# Reading the interface between a minibinder and YrbL

The target is the PhoP regulatory network protein YrbL from Reinekea: MTSTQQQISRSKALTLYHSYLKLNELTPIAISRTRYIYEHPDNPELLVKVHRRIEISGPMSRLQHWYRNIEDRFIFLSGNLRELNIYFQSRYNRADTLVRYIAPIEGIVDTDLGLGLVVSAVRDKKGNLAPTIGKLFRENRMNTSRAKKLRALLEQIEKTDLVIGDLNFGNIVLEQPADGEEDFYLIDGLGEKTLFPIQTISRYARRKNKQTFITAVEKRLAEAGF

The starting design is a 79-residue minibinder: SMTKAELEEDAGILRQAIIGSKILIRILKKKLAKAQKNGDPEDTVFGYMFLIIQLEDYKGKAQNTLREVLEDIDAIDRQ

The predicted pose of the binder on its target:
Amino acid sequence: MTSTQQQISRSKALTLYHSYLKLNELTPIAISRTRYIYEHPDNPELLVKVHRRIEISGPMSRLQHWYRNIEDRFIFLSGNLRELNIYFQSRYNRADTLVRYIAPIEGIVDTDLGLGLVVSAVRDKKGNLAPTIGKLFRENRMNTSRAKKLRALLEQIEKTDLVIGDLNFGNIVLEQPADGEEDFYLIDGLGEKTLFPIQTISRYARRKNKQTFITAVEKRLAEAGF
Amino acid sequence: SMTKAELEEDAGILRQAIIGSKILIRILKKKLAKAQKNGDPEDTVFGYMFLIIQLEDYKGKAQNTLREVLEDIDAIDRQ
Repeated sequence: MTSTQQQISRSKALTLYHSYLKLNELTPIAISRTRYIYEHPDNPELLVKVHRRIEISGPMSRLQHWYRNIEDRFIFLSGNLRELNIYFQSRYNRADTLVRYIAPIEGIVDTDLGLGLVVSAVRDKKGNLAPTIGKLFRENRMNTSRAKKLRALLEQIEKTDLVIGDLNFGNIVLEQPADGEEDFYLIDGLGEKTLFPIQTISRYARRKNKQTFITAVEKRLAEAGF
Repeated sequence: SMTKAELEEDAGILRQAIIGSKILIRILKKKLAKAQKNGDPEDTVFGYMFLIIQLEDYKGKAQNTLREVLEDIDAIDRQ
């Protein structure tokens, strides 16, 4: 690599690490209940997740209005911090085997919409965001290979002591690389969602939550003929 | 699945969570009533209300989980 190519490469890396992203005029590629999700403007292999305030669309109790006004005092309940917390917790002593199924966190970045969590994008063959297992079931897109791989992920979910507070069919997606094997990834729902953490303190509660989800997935697999 | 020893450990933790929640809710309800009577700032009043709601939810979940744990212990004892 020439000196000029090294200079350009270093400059681009510093931009990604220390940049201030202007997302306000961009269209998010996805919207969840708690986050806006943008393609990274400088790297299409990355997504930027930004906290979404609760929308006021009708009557709102005075308590809910109060909470919205101090929401920043409870940032540890936000999706970004819950995802970061599990990233650290899963590697506290040594990597939990579930971590191979979680899209890597690449960093954090300042944006004009607030702090952005930067993660690797999980995509299909066409470059769109990967389909959820909910979509795969609804569209009759399961097959024997996919069922086997989904069960491998379910086995890791069952084994882990990590809290996965919001296990649902929208939080597991199928990556379809252009060259290589398909596999499933857990993209959200990590960590304890509540201020007072029942799944954190009770082994029974977190195991039951996982078993309830695994049972639901196995039911859908059976209905699909797998 | 959980052994009887694991279930008993979980039941102990859940009992402590329920007891602690009851105590905290009682204290917070007294503080809320005093704050409302004294005309304390909205932030103070809503702070107590928010914590009470969160603790009531936590206590309810702990009570439900404990019931299930005790049923599993009883099922083992009947084997």

The site has two neighboring patches. One holds target residues R62, L63, W66, Y67 and F74. The other runs from target T194 to K208, with a hydrophobic stretch (L195, F196, I198, I201) leading through S202 into a helix bearing R203, Y204, R207 and K208. The binder's second helix spans both patches, while its first helix and N-terminus meet the latter.

All structures and effects on binding here come from a prediction model, not from measurement. Each mutant is built on, and compared with, the best design so far, called the baseline.

## Mutant 1

Together, L55R, Y58F and T65I are predicted to impair binding. On the binder's second helix, F58 keeps the tyrosine's contacts with target F196, I198 and I201. I65 reaches target I198, while binder K61 loses touch with it. R55 still lies against target F196, but puts a charge where leucine offered a hydrophobic partner, which may be the cost. The starting design remains the baseline.

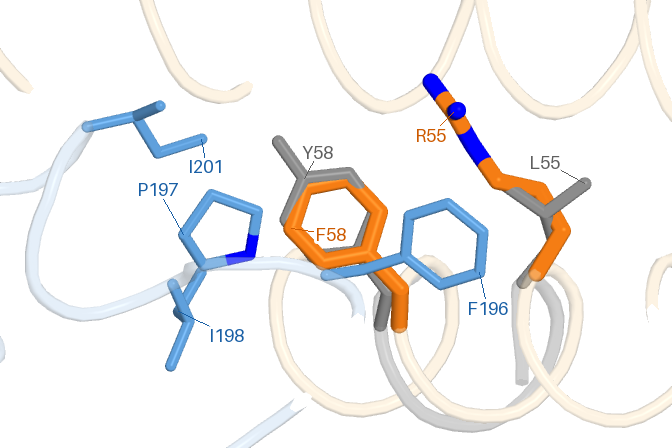
Y58F and L55R near target F196, I198 and I201, with old side chains in gray, new ones in orange and target residues in blue. Throughout, dashed lines are the polar contacts of just the one model drawn; only those that persist from model to model count as bonds in the text.

## Mutant 2

L51V, K61P and V69I are expected to reduce affinity. V51 gives up a marginal contact with target L195 and F196, P61 only grazes target I198, and I69 stays against target Y204. Proline lacks the backbone NH that a helix needs, so it may distort the second helix. That would fit binder Q54 and Y58 each losing hydrophobic contact.

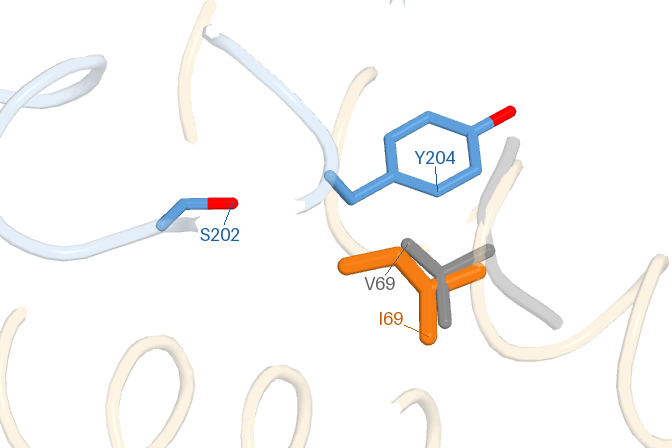
V69I beside target S202 and Y204.

## Mutant 3

The combination of S1G, Y58F and T65Y is predicted to improve binding. Threonine 65 touched target Y204 and A205; the larger tyrosine also reaches I198 and K208. The hydrogen bond to target Y204 passes from binder D72 to E68, while positions 1 and 58 keep their contacts. The ring's wider coverage is a plausible source of the gain, though no change is tested alone. All three enter the baseline.

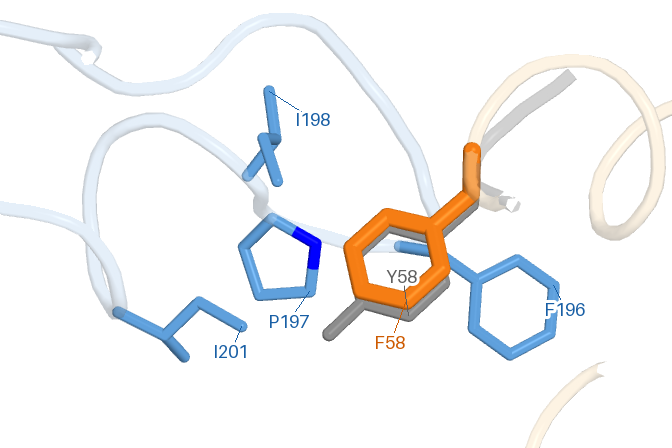
Y58F among target F196, P197, I198 and I201.

## Mutant 4

With Q54K and F58K, the binder is far less likely to bind, by the model, which cannot place it reliably. Q54 lay against target L195 and F196, and F58 against F196, I198 and I201. Lysines here would push charges into a greasy patch while removing an aromatic ring, probably an expensive trade.

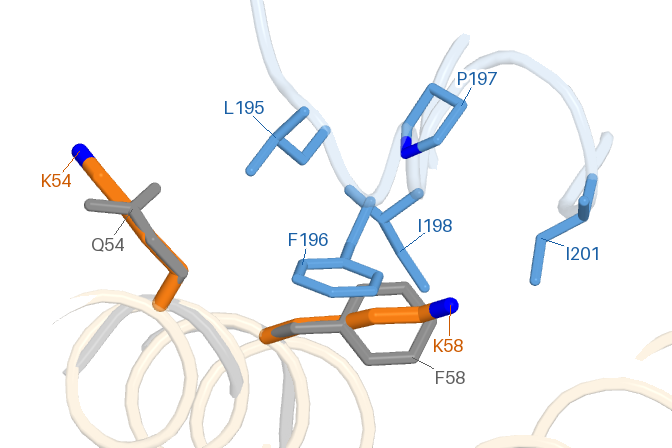
F58K and Q54K near target L195, F196, I198 and I201.

## Mutant 5

L14Y with F50L is predicted to diminish binding sharply, and no dependable complex emerges. Binder F50 sat among target W66, Y67, F74 and L195, a largely aromatic cluster that leucine may fill poorly. On the first helix, L14 only brushed target I198 and S202, but a tyrosine there could crowd the interface.

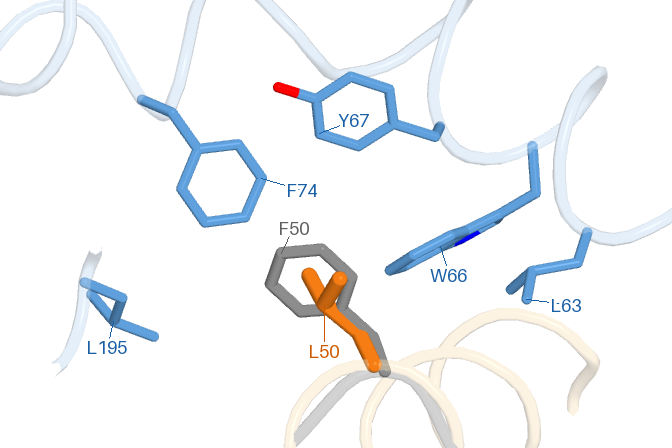
F50L facing target W66, Y67, F74 and L195.

## Mutant 6

V45I, Y65T and E68G are collectively predicted to be deleterious. Binder position 45 makes no lasting target contact either way. Returning to threonine at 65 gives up target I198 and K208, and G68 loses both the salt bridge to target K208 and the hydrogen bond to Y204. This end of the second helix appears to loosen its grip.

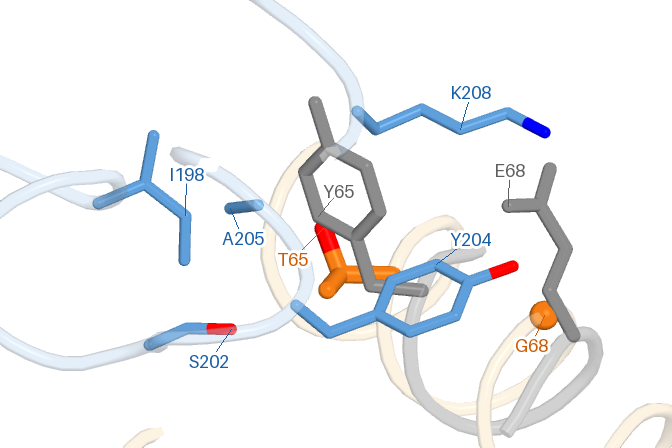
Y65T and E68G near target I198, Y204, A205 and K208.

## Mutant 7

F50W, A62F and Y65M are expected to reduce affinity greatly, leaving the binder's position uncertain. Tryptophan may be too large for the cluster around target W66, and phenylalanine too large for the spot where binder A62 skimmed target I198. Methionine also removes the ring that lay against target Y204. Any of these could be responsible.

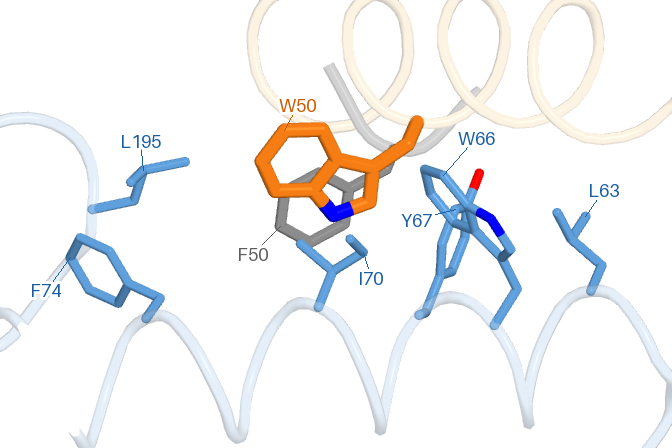
F50W beside target L63, W66, Y67, F74 and L195.

## Mutant 8

D10Y, L14N and G47Y are predicted to impair binding severely, and the model finds no convincing arrangement. Binder D10 hydrogen-bonded to target S202 and the backbone of R203 and Y204. A small carboxylate suits the exposed NH groups at the start of a helix, and tyrosine is unlikely to copy it. Y47 also adds bulk near target W66, while N14 puts a polar group near target I198.

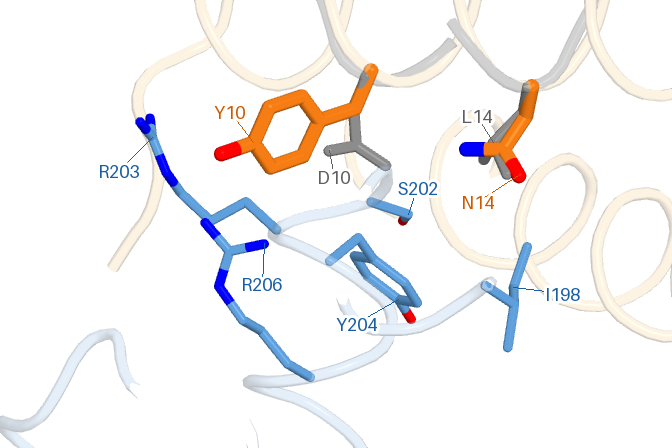
D10Y and L14N laid onto the baseline pose, near target I198, S202, R203 and Y204.

## Mutant 9

A binder carrying I13L, L14R and V69M is much less likely to bind, by the model. Binder I13 rested on target I201 and V69 on target Y204, but the mutant has no trustworthy pose to compare. Arginine near target I198 is one suspect. Both replacements at 14 in earlier mutants were also more polar than leucine, though neither came alone.

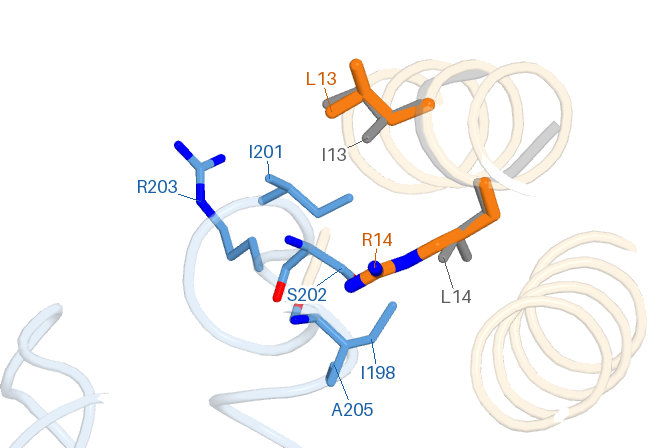
L14R and I13L laid onto the baseline pose, near target I198, I201 and S202.

## Mutant 10

Q16G, A62F and Y65T are predicted to be strongly deleterious, again without a settled complex. Binder Q16 had no regular target contact, but glycine can destabilize a helix. F62 may crowd target I198, as suspected in mutant 7, and T65 removes the broad tyrosine surface next to it.

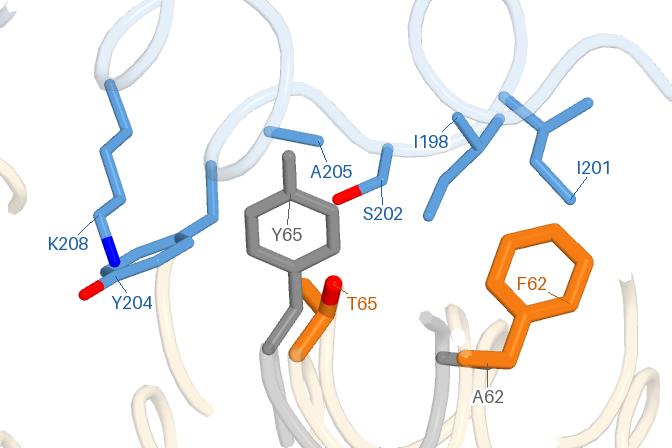
Y65T and A62F near target I198, Y204, A205 and K208.

## Mutant 11

Pairing F58S with E68F is predicted to diminish binding substantially. S58 retains target F196 but lets go of I198 and I201, probably leaving the hydrophobic patch underfilled. F68 touches target Y204 and K208 but cannot form a salt bridge. At the binder's N-terminal end, M2 and E6 both lose target R207.

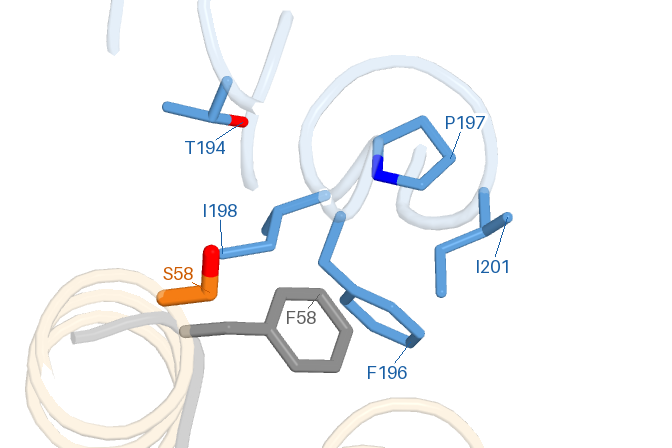
F58S beside target F196, P197, I198 and I201.

## Mutant 12

Y65T plus E68V is expected to reduce affinity markedly. Both new side chains touch only target Y204, so their links to target K208 disappear, along with the reach of position 65 to I198 and A205. A new salt bridge between binder E9 and target R203 apparently does not compensate.

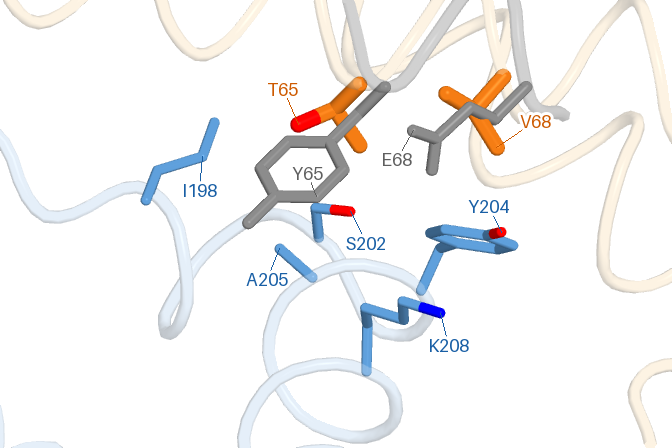
Y65T and E68V near target I198, Y204, A205 and K208.

## Mutant 13

G1E and D10Q are predicted to impair binding. Binder position 1 stays at the fringe of target R207. Q10 preserves the hydrogen bonds to target S202 and the nearby backbone, but binder E6 loses its salt bridge to R207. A longer, neutral side chain may fit this helix start less well than aspartate, although E1 could contribute too.

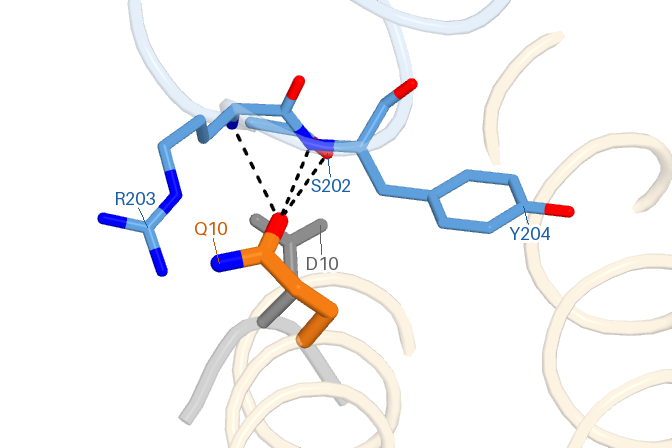
D10Q beside target S202, R203 and Y204.

## Mutant 14

For D10E, A62L and E68S, the model predicts a large drop in affinity. E10 keeps the aspartate's hydrogen bonds, L62 sits against target I198, and S68 hydrogen-bonds to target Y204. Yet the salt bridges to target K208 and R207 are gone, and binder M2 leaves R203 and R207. Longer side chains at 10 and 62 may nudge the binder out of place.

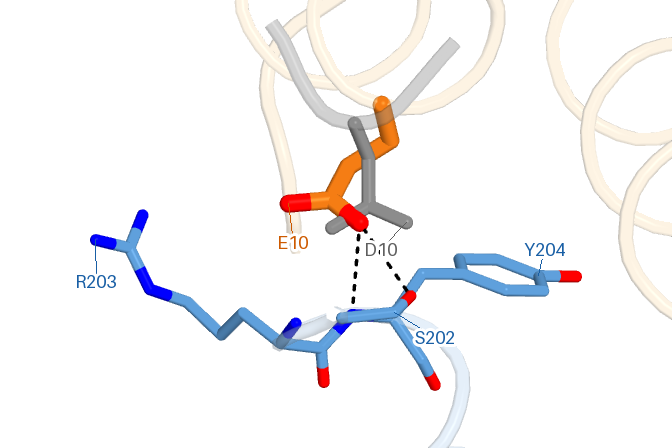
D10E beside target S202, R203 and Y204.

## Mutant 15

I53M, E56Q and Y65T make the binder far less likely to bind, by the model. Binder position 53 loses only a faint contact with target L63, and 56 has no stable target partner. T65 gives up target I198 and K208, and binder E68 loses its hydrogen bond to Y204. This is further evidence for tyrosine at 65, though the contacts do not explain why the drop exceeds that of mutant 6.

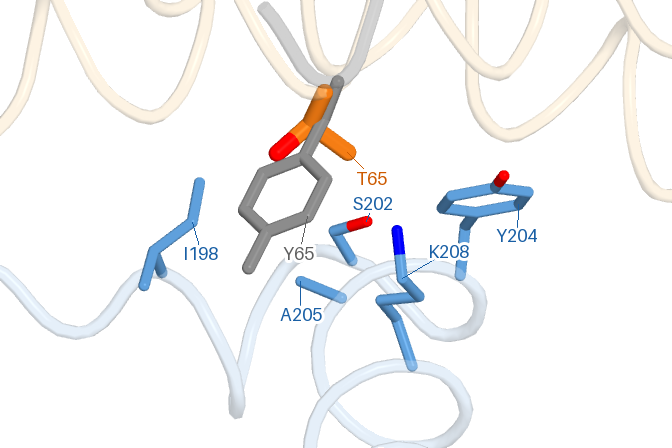
Y65T near target I198, Y204, A205 and K208.

## Mutant 16

Q16M and Q54H are predicted to boost binding. M16 stays clear of the target, and H54 meets target L195 and F196 just as glutamine did, so the contacts offer no clear explanation. Histidine's flat ring might sit better against F196, or methionine might help the first helix. Both changes join the baseline.

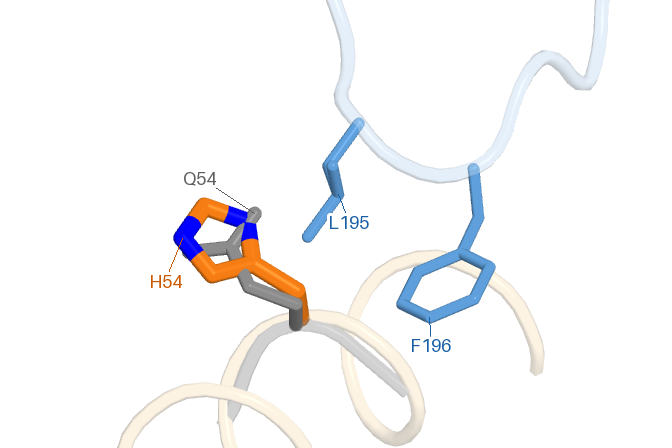
Q54H beside target L195 and F196.

## Mutant 17

F50V with V69F is predicted to be highly deleterious. V50 still touches target W66 and Y67 but no longer reaches F74 or L195. F69 lies against target Y204, while its neighbor, binder E68, loses the salt bridge to K208. One patch seems underfilled and the other disturbed by added bulk, so the baseline stands.

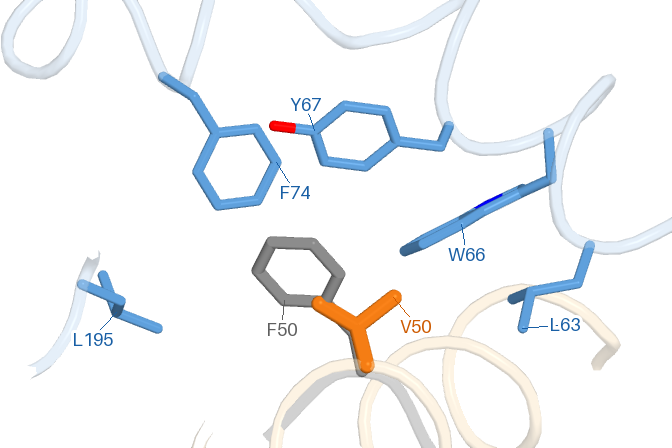
F50V facing target W66, Y67, F74 and L195.

## What YrbL wants from a binder

The best design is mutant 16, which carries S1G, Q16M, Q54H, Y58F and T65Y. It has a confidently modelled interface and is predicted to bind far better than the start.

Its sequence is: GMTKAELEEDAGILRMAIIGSKILIRILKKKLAKAQKNGDPEDTVFGYMFLIIHLEDFKGKAQNYLREVLEDIDAIDRQ

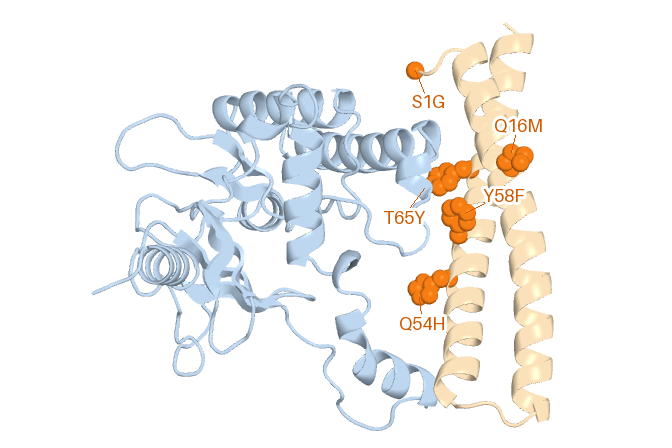
The final complex, with the target in pale blue, the binder in pale orange and side chains that differ from the start as orange spheres.

The predictions favor a row of rings along the binder's second helix: F50 in the cluster of target W66, Y67 and F74, F58 over target F196, I198 and I201, and Y65 stretching from target I198 to K208. H54 suits the edge by target L195 and F196. Binder F46, never varied, covers target L63 and W66.

Around these, the model prefers well-placed acids: a short D10 against target S202 and the R203 and Y204 backbone, E68 pairing with target K208, and E6 with target R207.

Since changes always came in groups, the cautions are inferences. The predictions argue against lysine or arginine facing the hydrophobic stretch, proline within the second helix, resizing F50, shrinking F58 or Y65, replacing L14, and enlarging D10, A62 or V69.